# Mutations on a three-helix minibinder against an anti-sigma factor antagonist

The target is an anti-sigma factor antagonist from Micromonosporaceae.

Target sequence: MAHFEARTSTTPGRIVVTLTGECDLAAQPELTGVLSAAVRAAPVVVVDVGGLRFLDSTGLHGLVTAHQEARASGRHLYAVNAAGPVATVLDITGIGNLLRPPADDPRLAG
Starting binder sequence: MSEEEKEKLKERIKRRLIQEKLLKVVKQVKNVKDLDEVLKKGIKKIAKEGGLPEEEVEKYVEEEKPSLKAIIKVIREEQ

Here is the predicted structure of the unmutated complex.
């Protein structure tokens, strides 16, 4: 029912952040706050984008910024479960490859 | 569906169409300094292809431009 929602789940050695709804300009404060907190709290953050029905350049910017924050601290942030329009956006920009989990050996086609 | 919900859905569909075409245009930008020129041409193309007023497309592009610049810098300058 909310326009956008970010929920966290902690497991040993990682945090999973599950995103639902529309990840756009209105989502930016919650997205950036949740991801920054997750990156600071665990060596690995996995962002599950399978529940998003929309992702624009503002949402992409938030993901990239969190990835850069993680990398600057020797940590990792990945995105998983992209589908539909979200997968298309990640494929077009190449950001899907930037955020790919390291133990995954996919022949990616967006 | 309420009238407000119908308008939100129409706006979401329009944003999705514009965003997909916009990212394809921006994907080819080699240098962030060229972005403004590429976007001016892209707005005309997107509006024509989508059957939308140029002013409306330009509004969406201006909203997205700061993020587009940031995305380009990360992808191109870190490669």
């Amino acid at each position: 029912m909310a326009h956008f929602e970010a929920r966290t789940s902690t497991t040993p050695g990682r945090i999973v952040v599950t995103l639902t709804g529309e990840c756009d300009l209105a989502a930016q404060p919650e997205l950036t706050g949740v991801l920054s907190a997750a990156v600071r709290a665990a060596p690995v953050v996995v962002v599950d984008v399978g529940g998003l029905r929309f992702l624009d350049s503002t949402g992409l910017h938030g993901l990239v910024t969190a990835h850069q924050e993680a990398r600057a601290s020797g940590r990792h942030l990945y995105a998983v479960n992209a589908a539909g329009p979200v997968a298309t956006v990640l494929d077009i920009t190449g950001i899907g490859n930037l955020l790919r989990p390291p133990a995954d050996d996919p022949r990616l086609a967006g | 569906m309420s009238e407000e919900e119908k308008e939100k859905l129409k706006e979401r569909i329009k944003r999705r169409l514009i965003q997909e075409k916009l990212l394809k245009v921006v994907k080819q930008v080699k240098n962030v300094k060229d972005l403004d020129e590429v976007l001016k041409k892209g707005i005309k193309k997107i509006a024509k292809e989508g059957g939308l007023p140029e002013e409306e497309v330009e509004k969406y592009v201006e909203e997205e431009k700061p993020s587009l610049k940031a995305i380009i810098k990360v992808i191109r300058e870190e490669q």

Every structure and every binding effect described here is computed; nothing has been measured in the laboratory.

## Round 1: S2I + R16Q + K45R

Q: Would you please tell me where the S2I + R16Q + K45R variant stands relative to the parent sequence, meaning the best design so far (here, the start), in terms of binding the target?

A: Far ahead of it, by prediction, so all three mutations carry forward. Binder positions 2 and 45 have no steady target contact before or after. On helix 1, R16 packs on the target's F54 and P85, while Q16 keeps only P85. A neutral side chain may suit this largely apolar spot better than a charged one, but the three mutations are not separated.

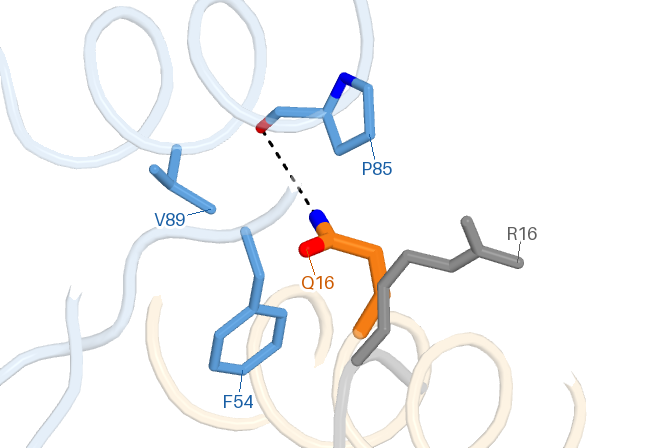
Close-up of R16Q, with the old side chain in gray, the new one in orange and the target's F54, P85 and V89 in blue. Each close-up shows one of several predicted models, with close polar atoms joined by dashes; the text follows the consensus of the predictions, so the two can differ.

## Round 2: Q16Y + I71H + E78Y

Q: Will Q16Y + I71H + E78Y let the binder engage the target more strongly?

A: No, far less strongly, according to the prediction, and the parent sequence stays. In the parent, Q16 touches the target's P85, and on helix 3 I71 packs on L60 and H61 while E78 reaches L98. The model cannot place the triple mutant reliably, so its new contacts are unknown. Histidine is more polar than isoleucine, which may cost something beside L60.

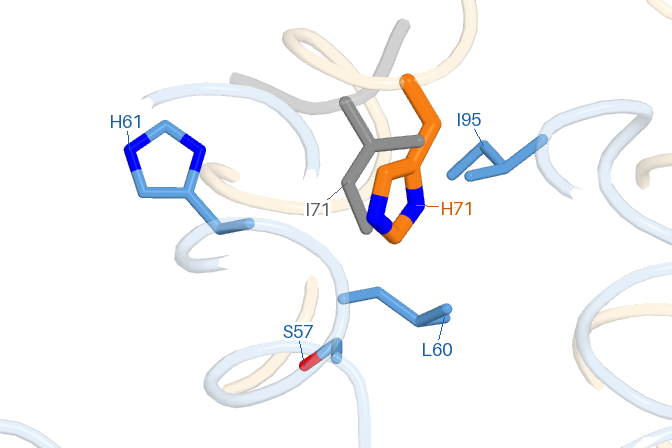
Close-up of I71H, with the target's S57, L60, H61 and I95.

## Round 3: R12V + E64D + S67H

Q: Choose one label for R12V + E64D + S67H: beneficial, detrimental, or neutral.

A: Detrimental, and strongly so in the prediction; none is kept. R12, on helix 1, pairs its charge with the target's E22 and packs on E22, R53 and F54; V12 keeps only F54. On helix 3, D64 retains a hydrogen bond to S57 but loses its contact with D56, whereas H67 gains contacts with T58 and H61. Valine's lack of charge probably hurts beside E22, though the shares cannot be divided.

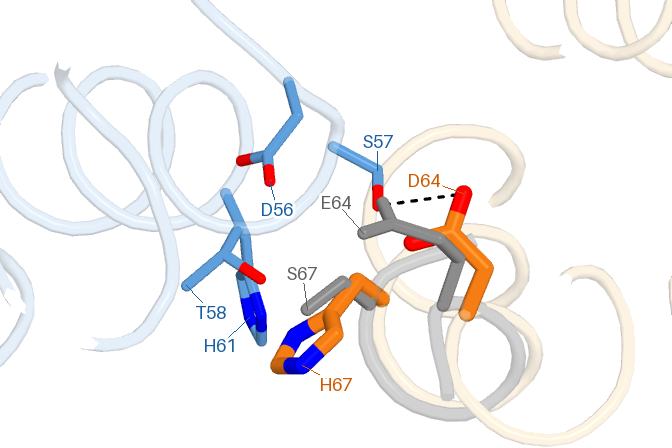
Close-up of E64D and S67H, with the target's D56, S57, T58 and H61.

## Round 4: V25I

Q: Determine whether the V25I variant retains, exceeds, or falls short of the binding of the parent sequence.

A: It exceeds it in the prediction, and I25 joins the parent sequence. This helix 1 residue has no steady target contact as either valine or isoleucine. Elsewhere, the binder's R15 gains a salt bridge to the target's E22, and S67 swaps a hydrogen bond to T58 for one to H61. Why a residue away from the interface should bring this about is not explained by the contacts.

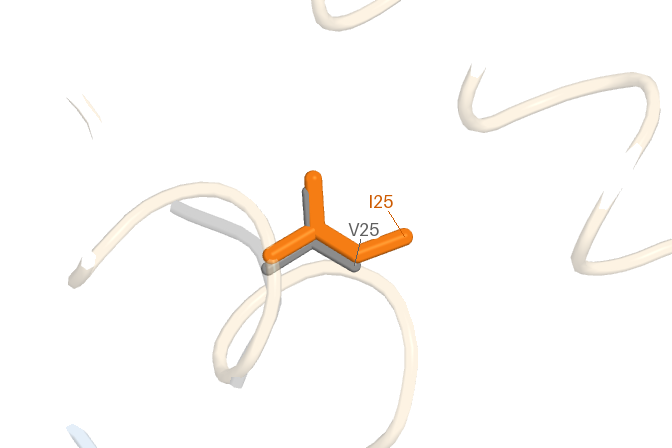
Close-up of V25I, where no target residue is close enough to be drawn.

## Round 5: K24R

Q: If K24R were made, would binding to the target suffer?

A: No, the prediction has it holding about steady, and the parent sequence keeps K24. On helix 1, lysine and arginine both pack on the target's I92. The binder's Q16 and Q19 lose hydrogen bonds to the target's backbone, at P85 and L55, while K27 gains contact with I92. The swap keeps a long, positively charged side chain, which probably explains the small effect.

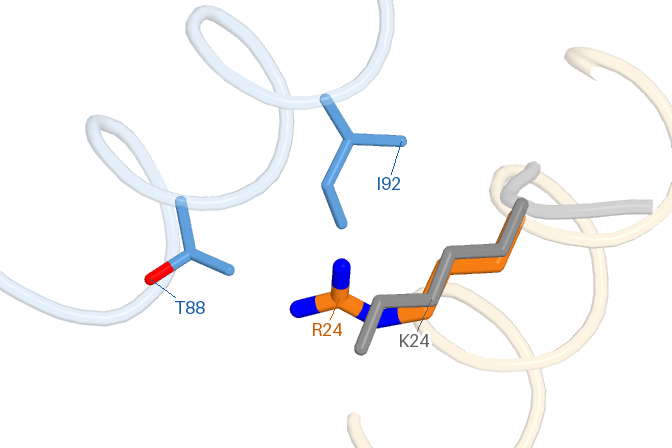
Close-up of K24R, with the target's T88 and I92.

## Round 6: R12K + E20D + L23R

Q: What happens to binding if we go with R12K + E20D + L23R?

A: It gets much weaker in the prediction, and the mutations are dropped. All three positions lie on helix 1. In the parent, R12 bridges to the target's E22, E20 packs on T88 and I92, and L23 packs on V89 and T93. The model settles on no dependable arrangement for the mutant. A charged arginine replacing leucine beside V89 is a plausible cause, but the round does not isolate it.

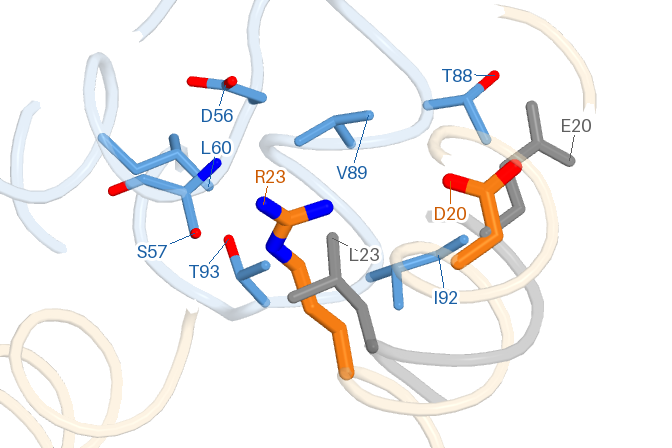
Close-up of E20D and L23R, with the target's D56, S57, L60, T88, V89, I92 and T93.

## Round 7: R12N

Q: Would you please tell me where the R12N variant stands relative to the parent sequence in terms of binding the target?

A: Behind it, by prediction, so R12 remains. Here the position is tested alone. Arginine's salt bridge to the target's E22 gives way to a hydrogen bond from N12, and packing shrinks to F54. The binder's R15 also loses its salt bridge to E22. Asparagine is shorter and uncharged, so it is likely a poorer partner for an acidic residue.

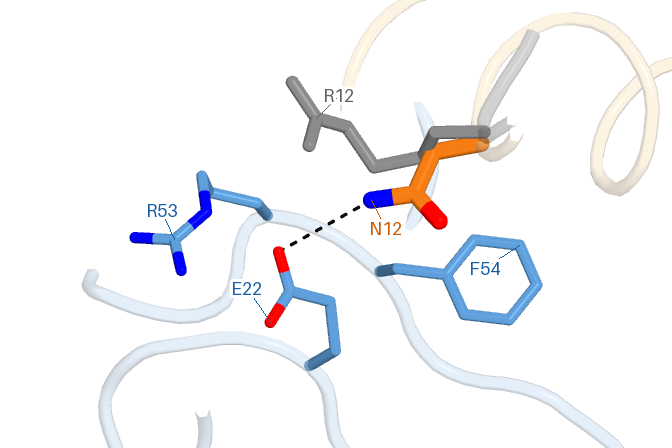
Close-up of R12N, with the target's E22, R53 and F54.

## Round 8: R12H + R15D + E63T

Q: Will R12H + R15D + E63T let the binder engage the target more strongly?

A: No, the prediction is for far weaker engagement, and nothing carries over. On helix 1, H12 still touches the target's E22 and F54 but has no salt bridge. R15 bridges to E22, D24 and D56; D15 has only a faint contact with F54. On helix 3, T63 loses most of E63's contact with L25. Placing a negative charge near three acidic residues probably causes repulsion.

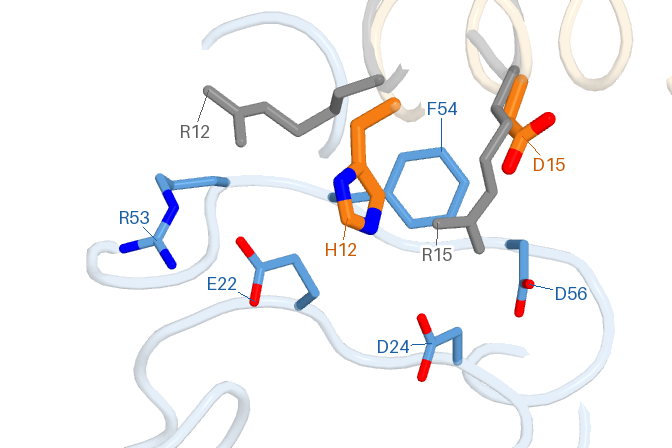
Close-up of R12H and R15D, with the target's E22, D24, R53, F54 and D56.

## Round 9: Q19I + Y60F + E78N

Q: Choose one label for Q19I + Y60F + E78N: beneficial, detrimental, or neutral.

A: Beneficial, by prediction, and all three enter the parent sequence. On helix 1, I19 keeps Q19's packing on the target's F54 and D56 but gives up V89 and a hydrogen bond to the backbone of L55. On helix 3, F60 makes slight contact with F54 and D56, and N78 holds G94 and L98 as E78 does. Apolar side chains near F54 may help, though credit cannot be assigned.

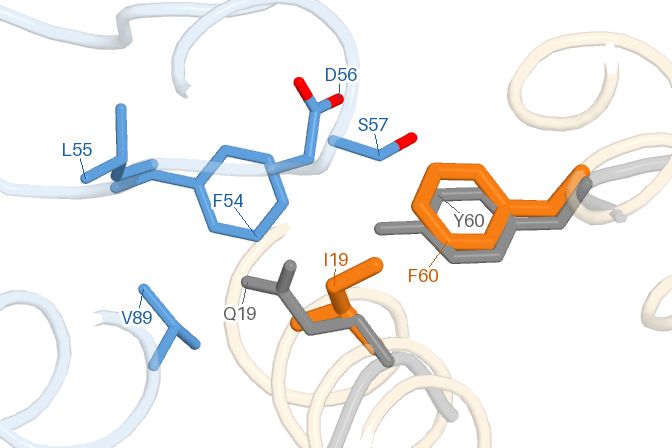
Close-up of Q19I and Y60F, with the target's F54, L55, D56, S57 and V89.

## Round 10: E20Q + L23E + E63A

Q: Determine whether the E20Q + L23E + E63A variant retains, exceeds, or falls short of the binding of the parent sequence.

A: It falls far short in the prediction, and the parent sequence stands. E20 packs on the target's T88 and I92, L23 on V89 and T93, and E63 only grazes T58. No trustworthy placement emerges for the replacements. Glutamate at 23 would set a charge beside V89, a likely but unisolated penalty.

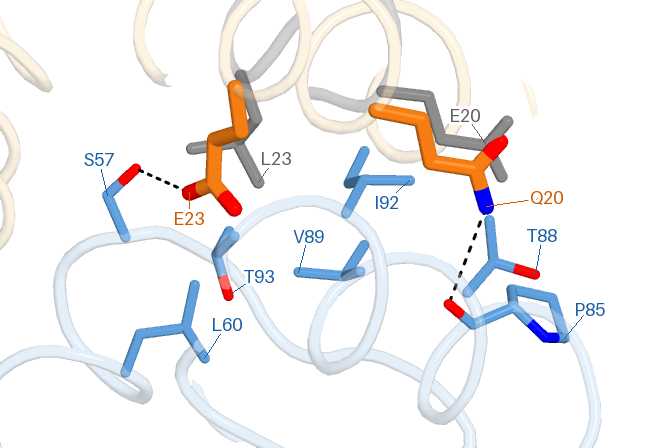
Close-up of E20Q and L23E, with the target's S57, L60, P85, T88, V89, I92 and T93.

## Round 11: E64Y

Q: If E64Y were made, would binding to the target suffer?

A: Yes, severely, the prediction says, so E64 stays. On helix 3, E64's side chain hydrogen-bonds to both the side chain and the backbone of the target's S57, and its own backbone bonds there too. Y64 instead hydrogen-bonds to D56 and loses every S57 contact. Tyrosine is probably too bulky to take glutamate's place there.

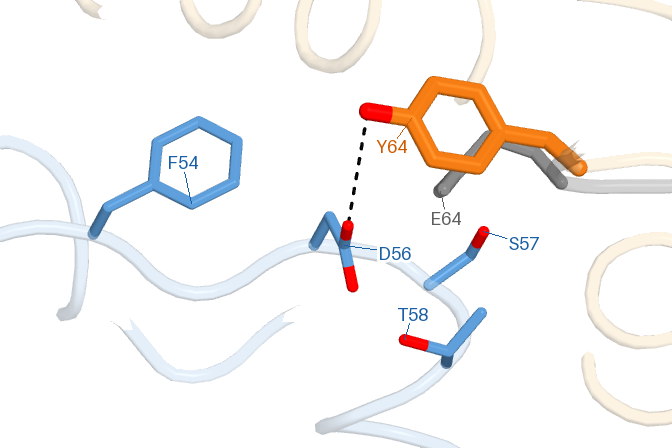
Close-up of E64Y, with the target's F54, D56, S57 and T58.

## Round 12: E64S + S67A + L68I

Q: What happens to binding if we go with E64S + S67A + L68I?

A: It becomes much weaker, by prediction, and the mutations are set aside. These helix 3 residues all meet the target's S57 in the parent, and S67 also bonds to H61. The mutant has no pose worth reading. Serine is too short to reach as far as glutamate, which may matter, but three changes are mixed here.

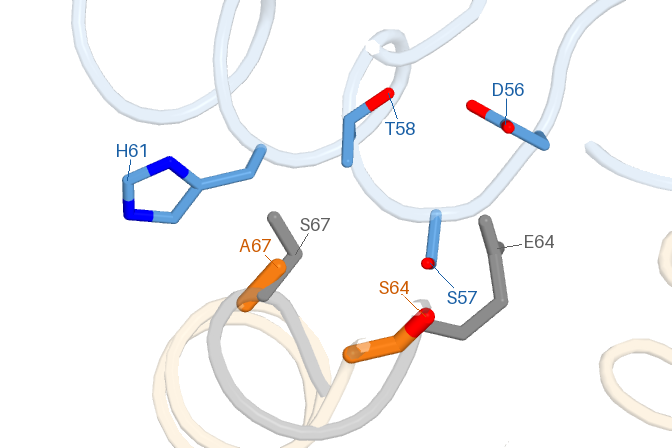
Close-up of E64S and S67A, with the target's D56, S57, T58 and H61.

## Round 13: E64N

Q: Would you please tell me where the E64N variant stands relative to the parent sequence in terms of binding the target?

A: Far behind it, in the prediction, and glutamate is retained. This single change removes E64's bonds to the target's S57 from a pose the model can no longer define. Asparagine is both shorter and uncharged; the round does not show which difference matters.

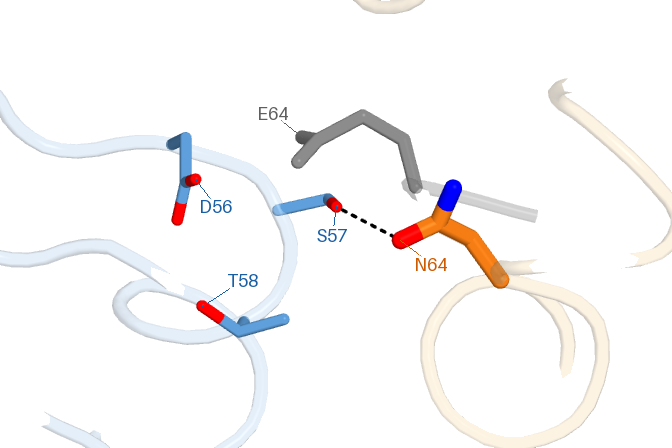
Close-up of E64N, with the target's D56, S57 and T58.

## Round 14: F60M + V74Y + N78A

Q: Will F60M + V74Y + N78A let the binder engage the target more strongly?

A: No, less strongly, by prediction; the parent sequence is unchanged. On helix 3, Y74 expands V74's contact with the target's V64 to H67, Q68, I95 and L98, and bonds to H67. Meanwhile M60 loses F60's slight contacts, and A78 loses G94. More contact at one position evidently does not guarantee a better prediction; which change costs most is unclear.

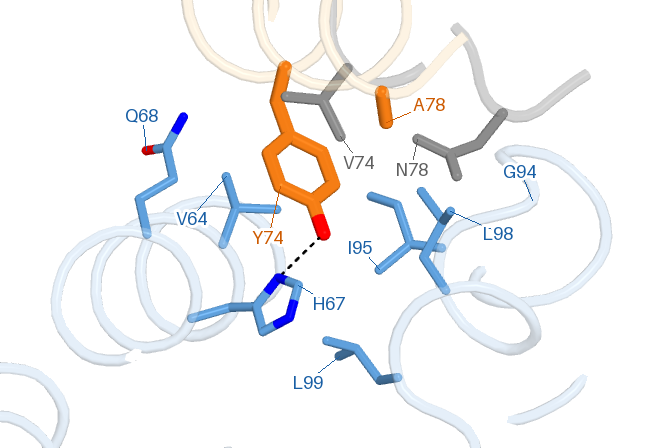
Close-up of V74Y and N78A, with the target's V64, H67, Q68, G94, I95, L98 and L99.

## Round 15: R15F + K24L + N78Y

Q: Choose one label for R15F + K24L + N78Y: beneficial, detrimental, or neutral.

A: Detrimental, with a large predicted loss, so none is adopted. F15 still packs on the target's F54 but cannot form R15's salt bridges to E22 and D24. L24 keeps I92, and Y78 keeps G94 and L98. The lost charge pairing is the clearest difference and a probable contributor.

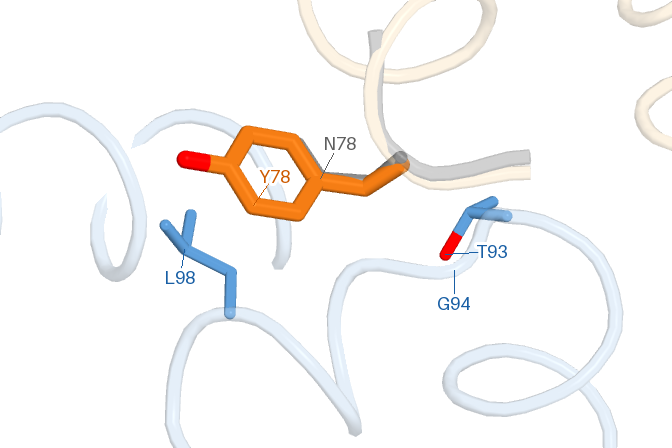
Close-up of N78Y, with the target's T93, G94 and L98.

## Round 16: F60Y + E63R + I71V

Q: Determine whether the F60Y + E63R + I71V variant retains, exceeds, or falls short of the binding of the parent sequence.

A: It falls short, by prediction, and the parent sequence continues. On helix 3, Y60 loses the faint touch on the target's F54 and D56, R63 moves to L25, and V71 trades V64 for L60 while keeping H61. N78 also loses G94 and L98. Valine's smaller size may weaken the packing, but the cause is not isolated.

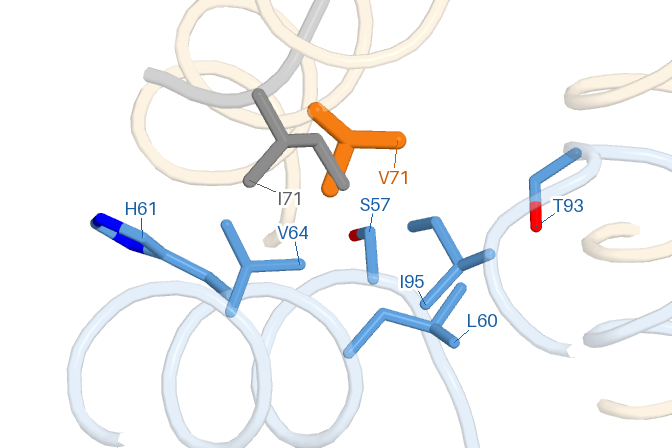
Close-up of I71V, with the target's S57, L60, H61, V64, T93 and I95.

## Round 17: L23I + K24L + I71L

Q: If L23I + K24L + I71L were made, would binding to the target suffer?

A: Yes, heavily, according to the prediction, and all three are discarded. The parent's L23 packs on the target's V89 and T93, K24 on I92, and I71 on H61 and V64. The mutant's pose is too uncertain to interpret. All the new residues are apolar, so greasiness alone is evidently not enough; side-chain shape may matter.

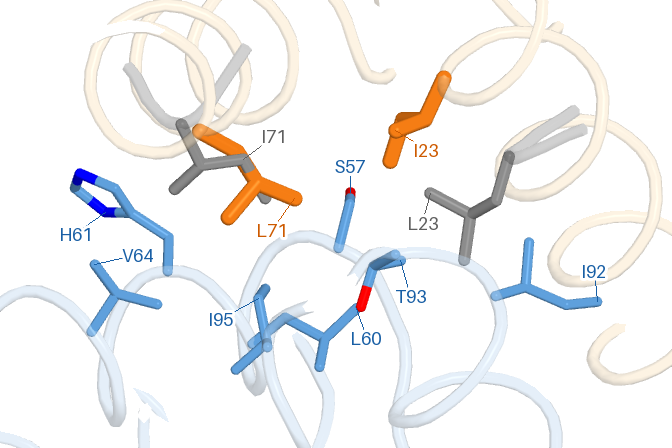
Close-up of L23I and I71L, with the target's S57, L60, H61, V64, I92, T93 and I95.

## Round 18: E20M + I75Y + N78H

Q: What happens to binding if we go with E20M + I75Y + N78H?

A: It drops sharply in the prediction, and the parent sequence holds. M20 keeps E20's packing on the target's T88 and I92, and Y75 adds a hydrogen bond to the backbone of T93. H78, however, swaps G94 and L98 for a bond to the binder's own R71 or the target's?

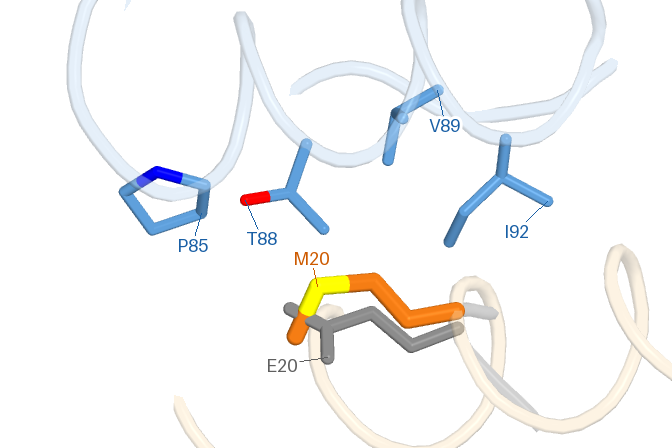
Close-up of E20M, with the target's P85, T88, V89 and I92.

## Round 19: S67A

Q: Would you please tell me where the S67A variant stands relative to the parent sequence in terms of binding the target?

A: Level with it, by prediction, so S67 is kept. On helix 3, serine packs on the target's S57 and H61 and bonds to H61; alanine packs on S57 and T58 instead. The hydrogen bond to H61 is probably worth little, since losing it changes so little.

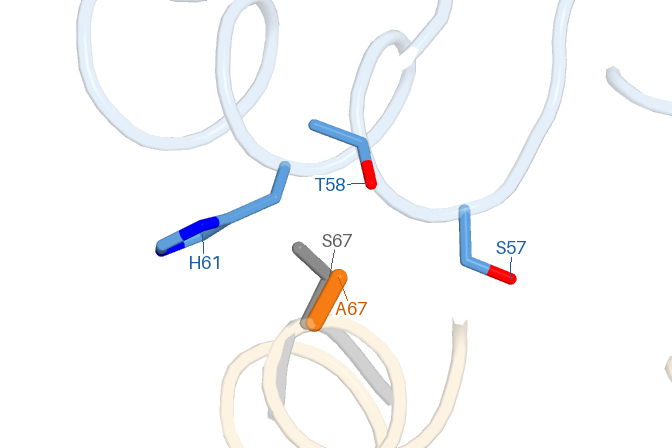
Close-up of S67A, with the target's S57, T58 and H61.

## The overall best design

The parent after round 9 remains the best, with a predicted binding far better than the start's. It carries S2I, R16Q, Q19I, V25I, K45R, Y60F and E78N.

Final binder sequence: MIEEEKEKLKERIKRQLIIEKLLKIVKQVKNVKDLDEVLKKGIKRIAKEGGLPEEEVEKFVEEEKPSLKAIIKVIRENQ

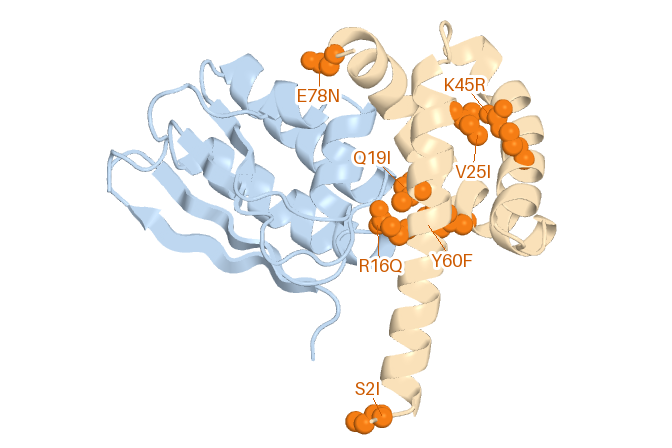
The whole final complex, target pale blue and binder pale orange, with the side chains that differ from the start as orange spheres.

## What this target wants from a binder

The predictions favor two helices with different jobs. On helix 1, keep arginine at 12 to pair with the target's E22: asparagine alone is worse, and valine, lysine and histidine all appear in losing combinations. Positive charge at 15 also seems useful near E22 and D24, though it is never tested alone.

On helix 3, glutamate at 64 is the clearest requirement. Tyrosine and asparagine each fail badly alone in the predictions, and aspartate and serine fail in combinations. Its neighbor S67 tolerates alanine.

Leucine at 23 and isoleucine at 71 face largely apolar ground. Charged or polar replacements are best avoided, and even apolar swaps fare poorly, always in company. Position 24 accepts lysine or arginine; leucine there appears only in losing combinations. Glutamine at 16, isoleucine at 19 and asparagine at 78 belong to winning combinations, so their individual worth is unproven. Finally, V25I suggests that residues without target contact deserve testing too.